The binder covered a surface with contrasting parts: a strand and adjoining loop rich in aromatic side chains, a neighboring helix bearing both charged and nonpolar groups, and a helical patch crowded with glutamates. This surface belonged to a DinB superfamily protein from Actinomycetes, and the binder was a helical miniprotein of 92 residues.

Target sequence, possibly one domain of the protein: MADLFELRMGLYGAEAATEELTDKARSLLDEHSRRAPIVRAWALSSIPGDQPTEPGSEEELTVSELYEELPEQWRLEHPGAEPGDRRVIELRIGVYGDGLRELLDELSRLACPEPEHSSACPVPWSTNFTLPFDDHYRAYLEAHYGHLRRIMDT

Starting binder: SSEEMAILQALLLFEKNSGFRKWFIKKLAKAAMADLDKAYEALEKIAKKKGFPDSFVDAIEEALEEAEGGSEDEIEEALEEAIEEFLEEYEQ

This is the structural model for those sequences.
Amino acid sequence: MADLFELRMGLYGAEAATEELTDKARSLLDEHSRRAPIVRAWALSSIPGDQPTEPGSEEELTVSELYEELPEQWRLEHPGAEPGDRRVIELRIGVYGDGLRELLDELSRLACPEPEHSSACPVPWSTNFTLPFDDHYRAYLEAHYGHLRRIMDT
Amino acid sequence: SSEEMAILQALLLFEKNSGFRKWFIKKLAKAAMADLDKAYEALEKIAKKKGFPDSFVDAIEEALEEAEGGSEDEIEEALEEAIEEFLEEYEQ
């Protein structure tokens, strides 16, 4: 049934490409909340690569360090290409609703559209998520996204 | 459960993300050419960062052990087979 969860998505791409993907992700979430009220409310933020993933944690990694494989994937798939202004970011998406698996699948296709399978992925990506399995995860989700239960906007 | 989350995470990356899959295989095979312990260290670091289930990690370690002493290509093939077996187990 409806509850709080968080999706995280690391991306490696140029500023324009990641901004476009972020806008597409917002549109996707809006469409899900309108077309099928499985997503009741959502919030999206972007964390730059030079920021800590979890401020104050004992093993504090930057976002770039957490997703260090993404630039390596890009280099493998684009031999000899110059990276330009590519950088790592992390999108964090809080959701009050349902449909975690469908959202993860659709978000991944935004970053890497279904090619003929031989195509390199233009924006390497990686996902993670948090569900309210126990008191620890529940407390995290409530602290960051509890306000989503009160949003009745369309 | 946490095990179900870990399985879904691995399925998402290995089924839907061919770039990650290729990188993972090459990373581990290259490490295993140096020595098996380096491949295990790399695997554990990746699995911790990505939240992979222990059953997947065990399957990859077994593939690395069975392919020990092989060429880089042979190690890559063993890893690919282990990944396909994992995906087939959960493709329902």

All structures and binding outcomes here were computed, and none was measured. Each step made replacements in the reference, meaning the best binder so far, and they were carried forward only if predicted binding improved.

## Step 1: S1V and W23H

Binder S1 grazed target F133, while W23 lay against target E69, E72, Q73 and L76 and hydrogen-bonded to E72. Relative to the reference, the pair weakened the predicted association.

The V1 backbone bonded to target Y137. H23 kept the E72 bond but lost L76, and binder L8 left target R101. A smaller, more polar ring may have covered the helix less well, although S1V could share the blame.

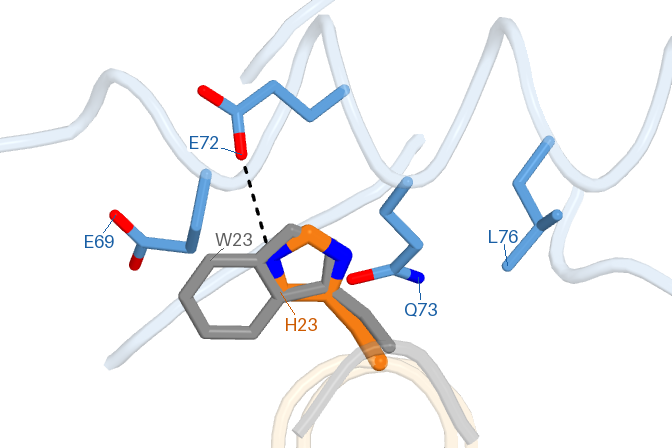
W23H beside target E69, E72, Q73 and L76, with the old side chain gray, the new one orange and target residues blue. These views use one predicted model apiece and draw its polar contacts as dashes; the text counts only contacts that most of the models share.

## Step 2: S1Y, L8D and K16W

Binder S1 brushed target F133, L8 rested on R101 and F129, and K16 touched W125 and paired with D105, close to the like-charged R109. Here the replacements lowered predicted binding.

D8 formed a salt bridge with target R101 but gave up F129, while Y1 and W16 made only glancing contacts. The new charge pair probably could not repay the lost packing and lysine salt bridge.

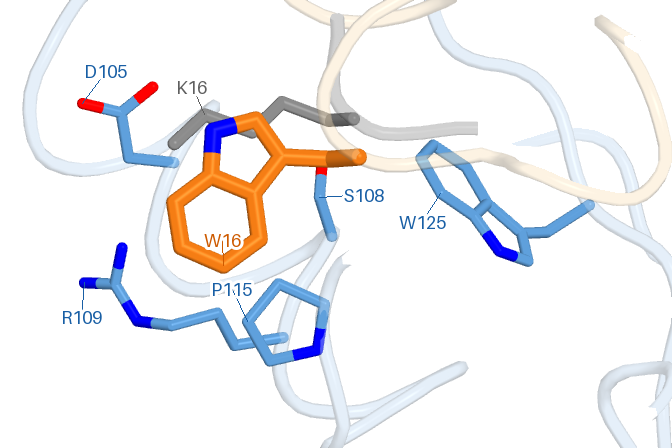
K16W with target D105, R109, P115 and W125.

## Step 3: N17W and K49G

Binder N17 lay against target W125 and bonded to its backbone. Binder K49 bonded to the target's E65 backbone, touched L66 and paired with E68. Modelled binding after these replacements deteriorated sharply.

W17 leaned on target H117 instead, G49 hardly reached L66, and several other contacts rearranged. Glycine has no side chain to replace lysine's reach and charge, and losing polar anchors on separate parts of the target likely explained the large drop.

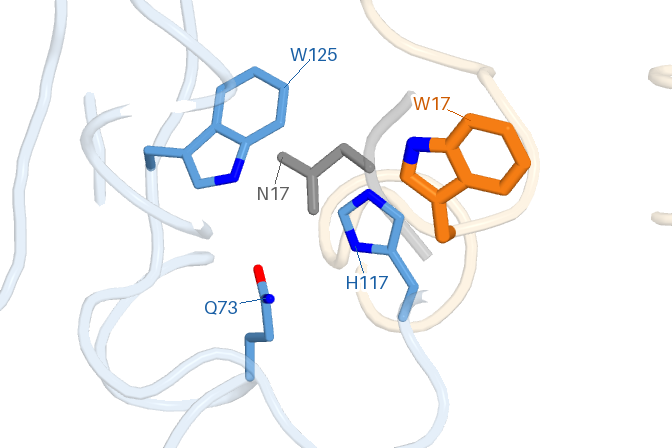
N17W with target Q73, H117 and W125.

## Step 4: S2A and K45R

Binder S2 skimmed target F133, and K45 formed a salt bridge with target E68. The replacements made for an essentially unchanged binder in the prediction.

A2 stayed peripheral and R45 only brushed E68, suggesting that this salt bridge contributed little.

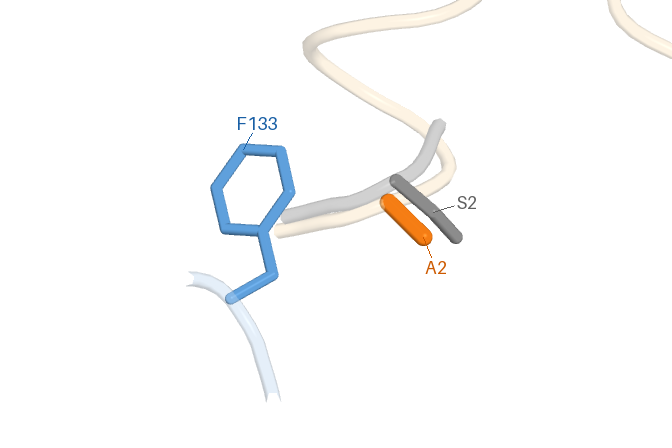
S2A beside target F133.

## Step 5: E4R and L13V

Binder E4 had no lasting target contact, and L13 rested on target W125. With these replacements, predicted binding moved upward, and both entered the reference.

R4 settled against target F133, while V13 left W125 and grazed T127. Binder M5 gained target T130 and Y137, and binder L12 took over from L8 against target R101. Arginine's long chain and flat tip suit aromatic rings, and the smaller valine may have let the helix reseat, but neither was tested alone.

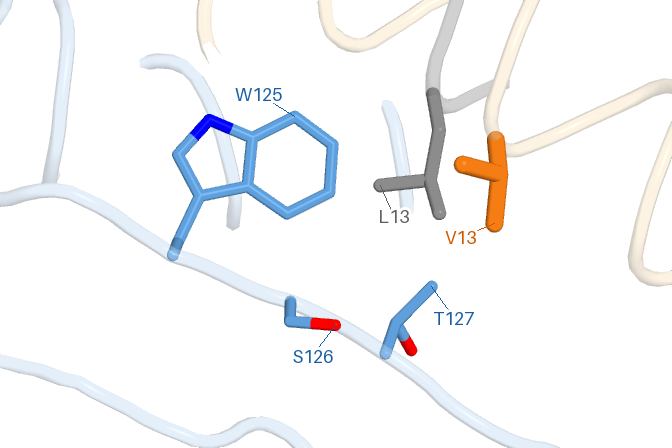
L13V with target W125, S126 and T127.

## Step 6: E15D, N17Y and G19Y

Binder E15 paired with target R101, N17 held the target's W125 backbone, and G19 scarcely reached target Q73 and E77. Relative to the reference, the trio greatly weakened the computed association.

D15 kept the salt bridge but approached the negative target D105. Y17 moved to the target's P115–H117 loop, and Y19 spread across a patch including Q73, E77 and C121. The binder shifted, pulling its R4 off target F133 and its M5 off T130 and L131. The added bulk apparently won new contacts at the expense of better ones.

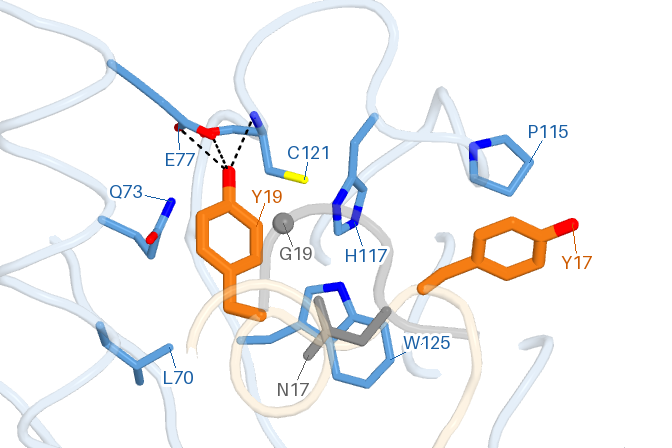
G19Y and N17Y with target Q73, E77, P115, H117, C121 and W125.

## Step 7: Q9N and L12Y

Binder Q9 bonded to the target's T127 backbone and touched N128 and F129, while L12 lay against target R101, L104 and F129. Here the replacements raised predicted binding, and both were kept.

The shorter N9 bonded to the F129 backbone instead. Y12 nestled against target R101, L104 and W125, hydrogen-bonding to D105 and to the backbones of L104 and D105. This mix of ring packing and polar bonds plausibly outweighed the lost links from binder K16 to target D105 and binder K50 to target S126, though N9 may also have helped.

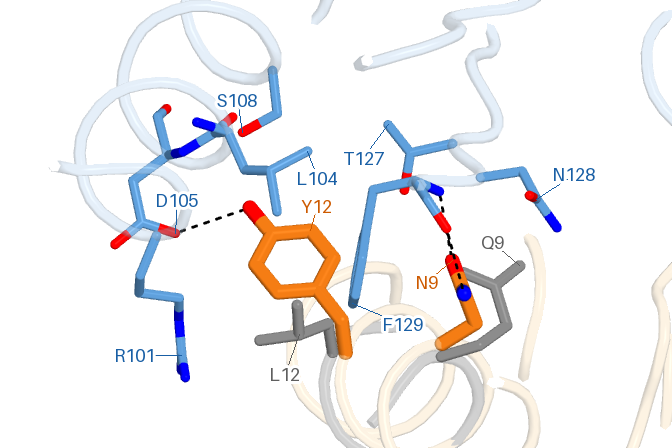
L12Y and Q9N with target R101, L104, D105, T127, N128 and F129.

## Step 8: S18A, I46F and S55V

Binder S18 bonded to the backbones of target P115 and H117 and touched E116. Binder I46 and S55 made no lasting target contact. Predicted binding after these replacements improved, and all were carried forward.

A18 kept the backbone bond to P115 and the E116 contact, F46 reached target E69, and V55 stayed off the interface. Binder K49 and K50 gained packing against target L66. The larger ring may have filled space beside the acidic helix, but its contribution was not isolated.

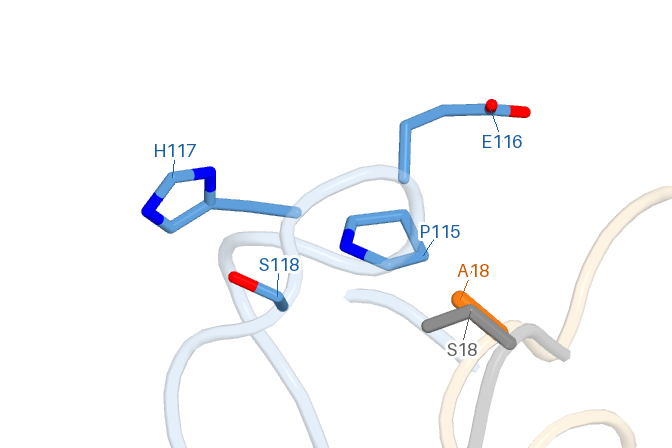
S18A with target P115, E116, H117 and S118.

## Step 9: M5L, F14L and K16N

Binder M5 sat among target F129, T130, L131, F133 and Y137, F14 had no steady partner, and K16 lay near the similarly positive target R101. The replacements made for a binder of about equal predicted strength.

L5 preserved methionine's contacts, L14 stayed out of contact, and N16 touched the target only lightly. Removing the charge repulsion may have been offset elsewhere, as binder A18 released the target loop and F20 left target E69.

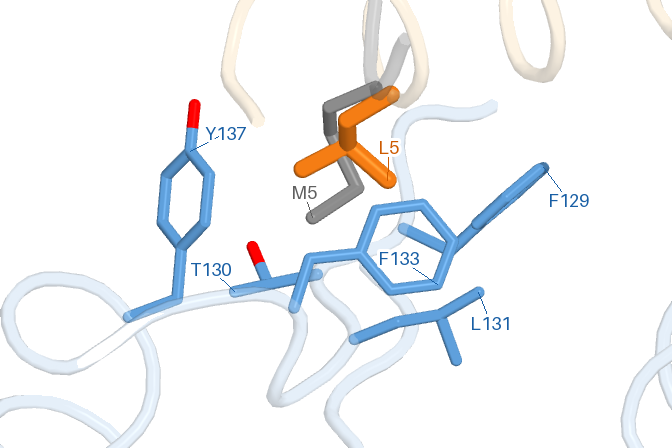
M5L among target F129, T130, L131, F133 and Y137.

## Step 10: S2R and M5L

Binder S2 grazed target Y137, and M5 occupied the aromatic patch around target F129. With these replacements, computed binding moved in neither direction.

R2 also merely grazed Y137, and L5 met the same partners as methionine. The patch seemed to accept either nonpolar side chain.

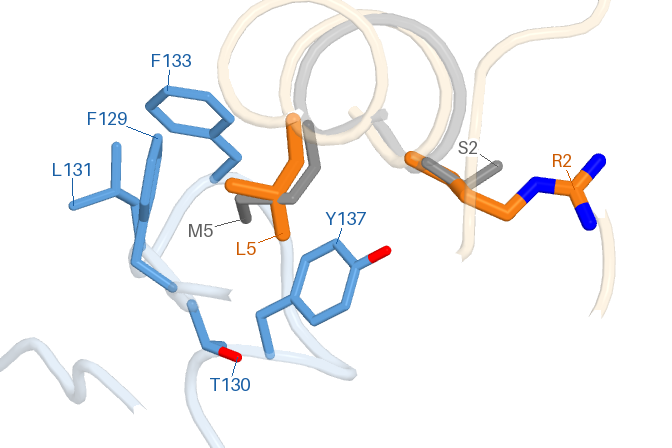
M5L and S2R with target F129, L131, F133 and Y137.

## Step 11: S2R and E15K

Binder S2 lay at the edge of target Y137, and E15 paired with target R101. Relative to the reference, the replacements did not appreciably alter the predicted association.

R2 now rested on Y137, while K15 lost the salt bridge and brushed target E116. Either these effects cancelled or both were small.

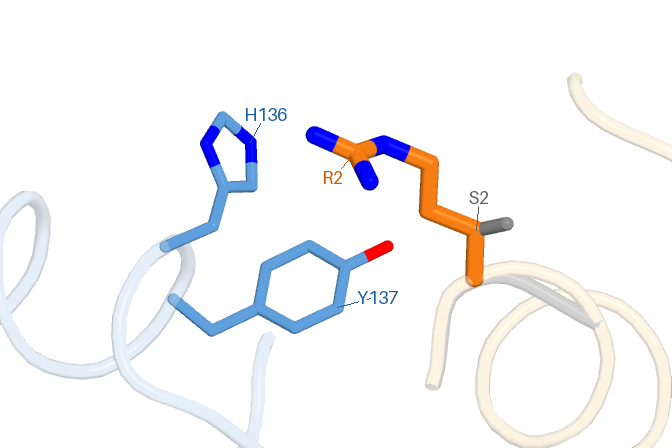
S2R beside target H136 and Y137.

## Step 12: M5L and K16N

Binder M5 filled the target's aromatic patch, and K16 sat close to target R101. Here the pair kept modelled binding steady.

L5 again retained the packing. N16 removed the like-charge encounter, but binder E15 lost target R101 and binder A18 lost target P115 and E116, possibly cancelling any benefit.

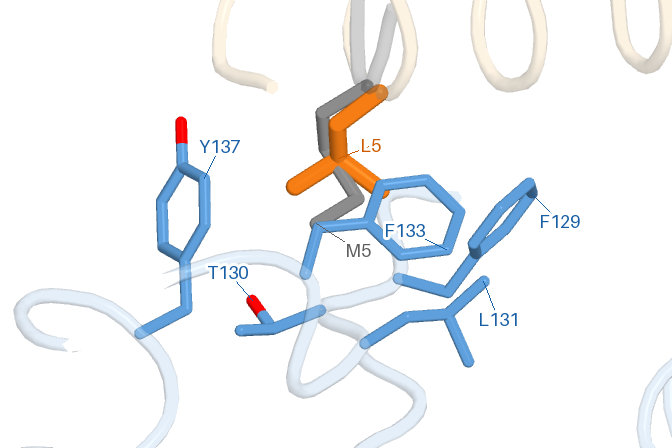
M5L with target F129, T130, L131, F133 and Y137.

## Step 13: N9K, Y12F and W23Y

Binder N9 bonded to the target's F129 backbone, Y12 to target L104 and D105, and W23 to target E72. Predicted binding after these replacements deteriorated.

K9 bonded to target N128 instead. F12 still packed but, lacking a hydroxyl, lost tyrosine's hydrogen bonds. Y23 kept the E72 bond and added target L76. The missing bonds at binder positions 9 and 12 were therefore the likelier cause, although their effects could not be separated.

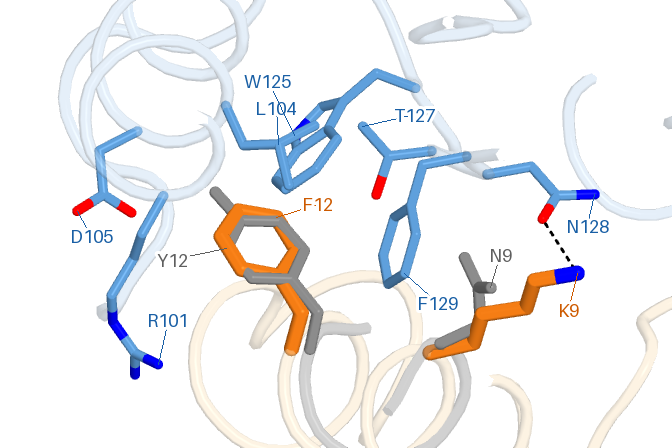
Y12F and N9K with target L104, D105, W125, N128 and F129.

## Step 14: K16N and E80Q

Binder K16 neighbored target R101, whereas binder E80 had no stable target contact. The replacements made for a comparable binder in the model.

N16 skimmed target W125, and Q80 found no partner. Binder A18 again let go of target P115 and E116, so easing the repulsion with asparagine seemed to carry a recurring cost.

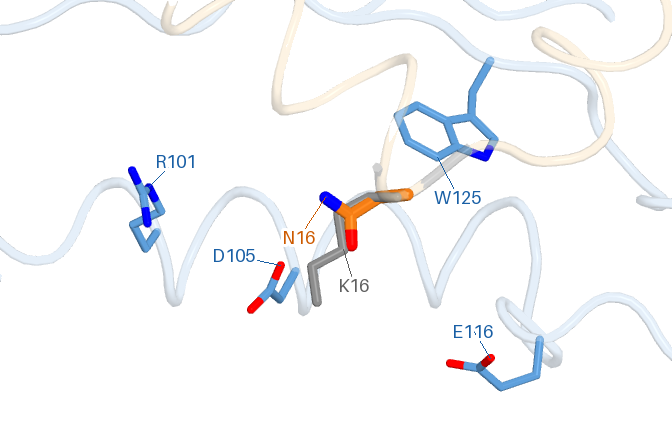
K16N with target R101, D105, E116 and W125.

## Step 15: M5L and E72Q

Binder M5 lay in the target's aromatic patch, and the binder's own E72 was outside the interface. Predicted binding went neither up nor down.

L5 reproduced the old contacts and Q72 added none, further suggesting that leucine and methionine were interchangeable here.

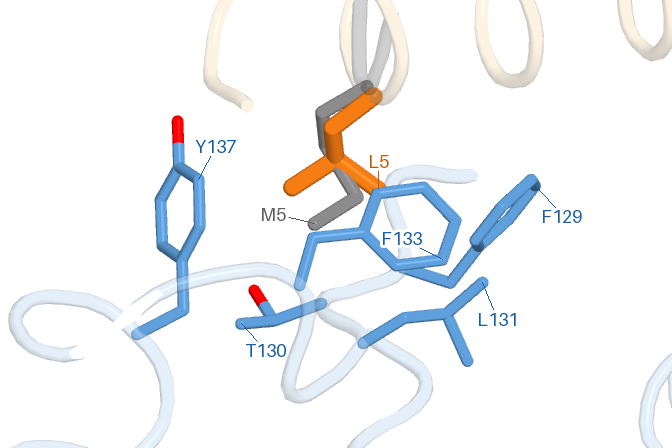
M5L against target F129, L131, F133 and Y137.

## Step 16: E15Q, W23F and K49R

Binder E15 paired with target R101, W23 bonded to target E72 while covering E69 and Q73, and K49 engaged target L61, E65, L66 and E68. Relative to the reference, the trio left the expected association about the same.

Q15 hydrogen-bonded to R101, and R49 kept lysine's partners except L61. F23 lost the E72 bond but retained the packing and reached target L76, hinting that a nonpolar ring mattered more than that bond.

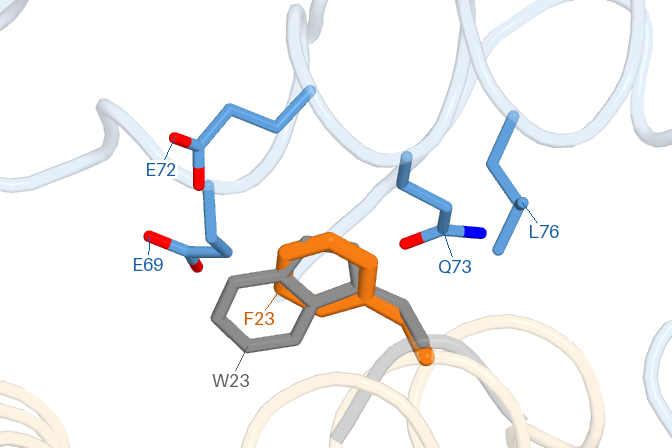
W23F with target E69, E72, Q73 and L76.

## Step 17: L8M, N17S and K26V

Binder L8 touched target F129 and F133, N17 bonded to the target's W125 backbone, and K26 leaned on target L76. Here the replacements held predicted binding level.

M8 added target L131, S17 touched W125 without the bond, and V26 lost contact. Since serine was tolerated, the earlier losses with tryptophan and tyrosine at binder position 17 may have reflected their bulk or the accompanying replacements more than the missing bond.

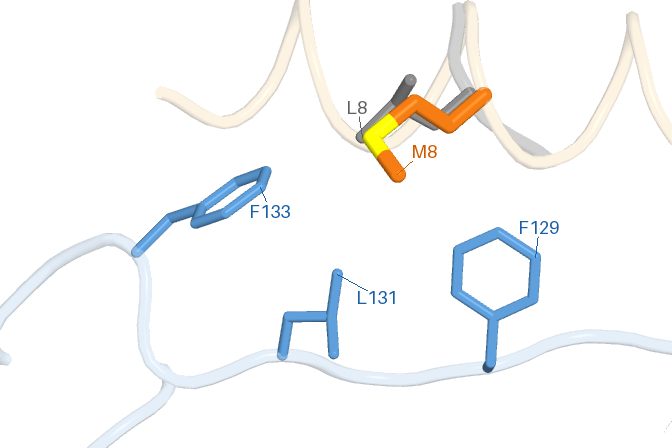
L8M with target F129, L131 and F133.

## Step 18: E15K and A31L

Binder E15 formed its salt bridge with target R101, and A31 had no lasting target contact. Computed binding after these replacements remained comparable.

K15 only brushed target E116, and L31 stayed off the interface. With no substantial new contact to compensate, the salt bridge appeared dispensable.

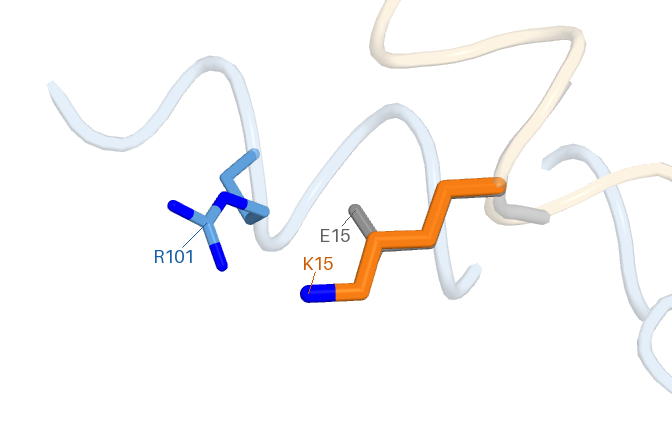
E15K beside target R101.

## What the predictions favored

The best design was the reference from step 8, carrying E4R, Q9N, L12Y, L13V, S18A, I46F and S55V. It was predicted to bind far better than the start, with a confidently modelled interface.

Final binder: SSERMAILNALYVFEKNAGFRKWFIKKLAKAAMADLDKAYEALEKFAKKKGFPDVFVDAIEEALEEAEGGSEDEIEEALEEAIEEFLEEYEQ

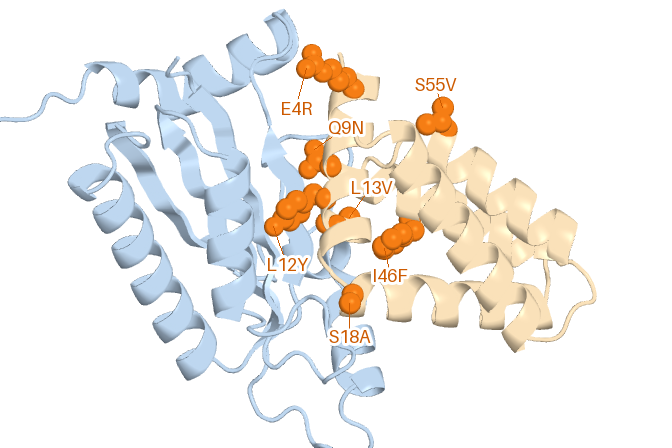
The final complex, with the target pale blue, the binder pale orange and side chains that differ from the start as orange spheres.

Over target F129, L131, F133 and Y137, the predictions favored methionine or leucine at binder positions 5 and 8, with arginine at 4 and valine at 13 introduced together. They also favored the pairing of binder N9, reaching the target's F129 backbone, with Y12, whose ring and hydroxyl engaged target L104 and D105. The target's acidic helix suited tryptophan or phenylalanine at binder position 23, phenylalanine at 46, and long positive side chains at 27, 49 and 50. Binder positions 2, 15 and 45 tolerated change.

Because replacements came in groups, the cautions were inferences too. The predictions argued against aspartate at binder position 8, bulky rings at 16, 17 or 19, histidine at 23, glycine at 49, and giving up the hydrogen bonds from positions 9 and 12 to the target's backbone.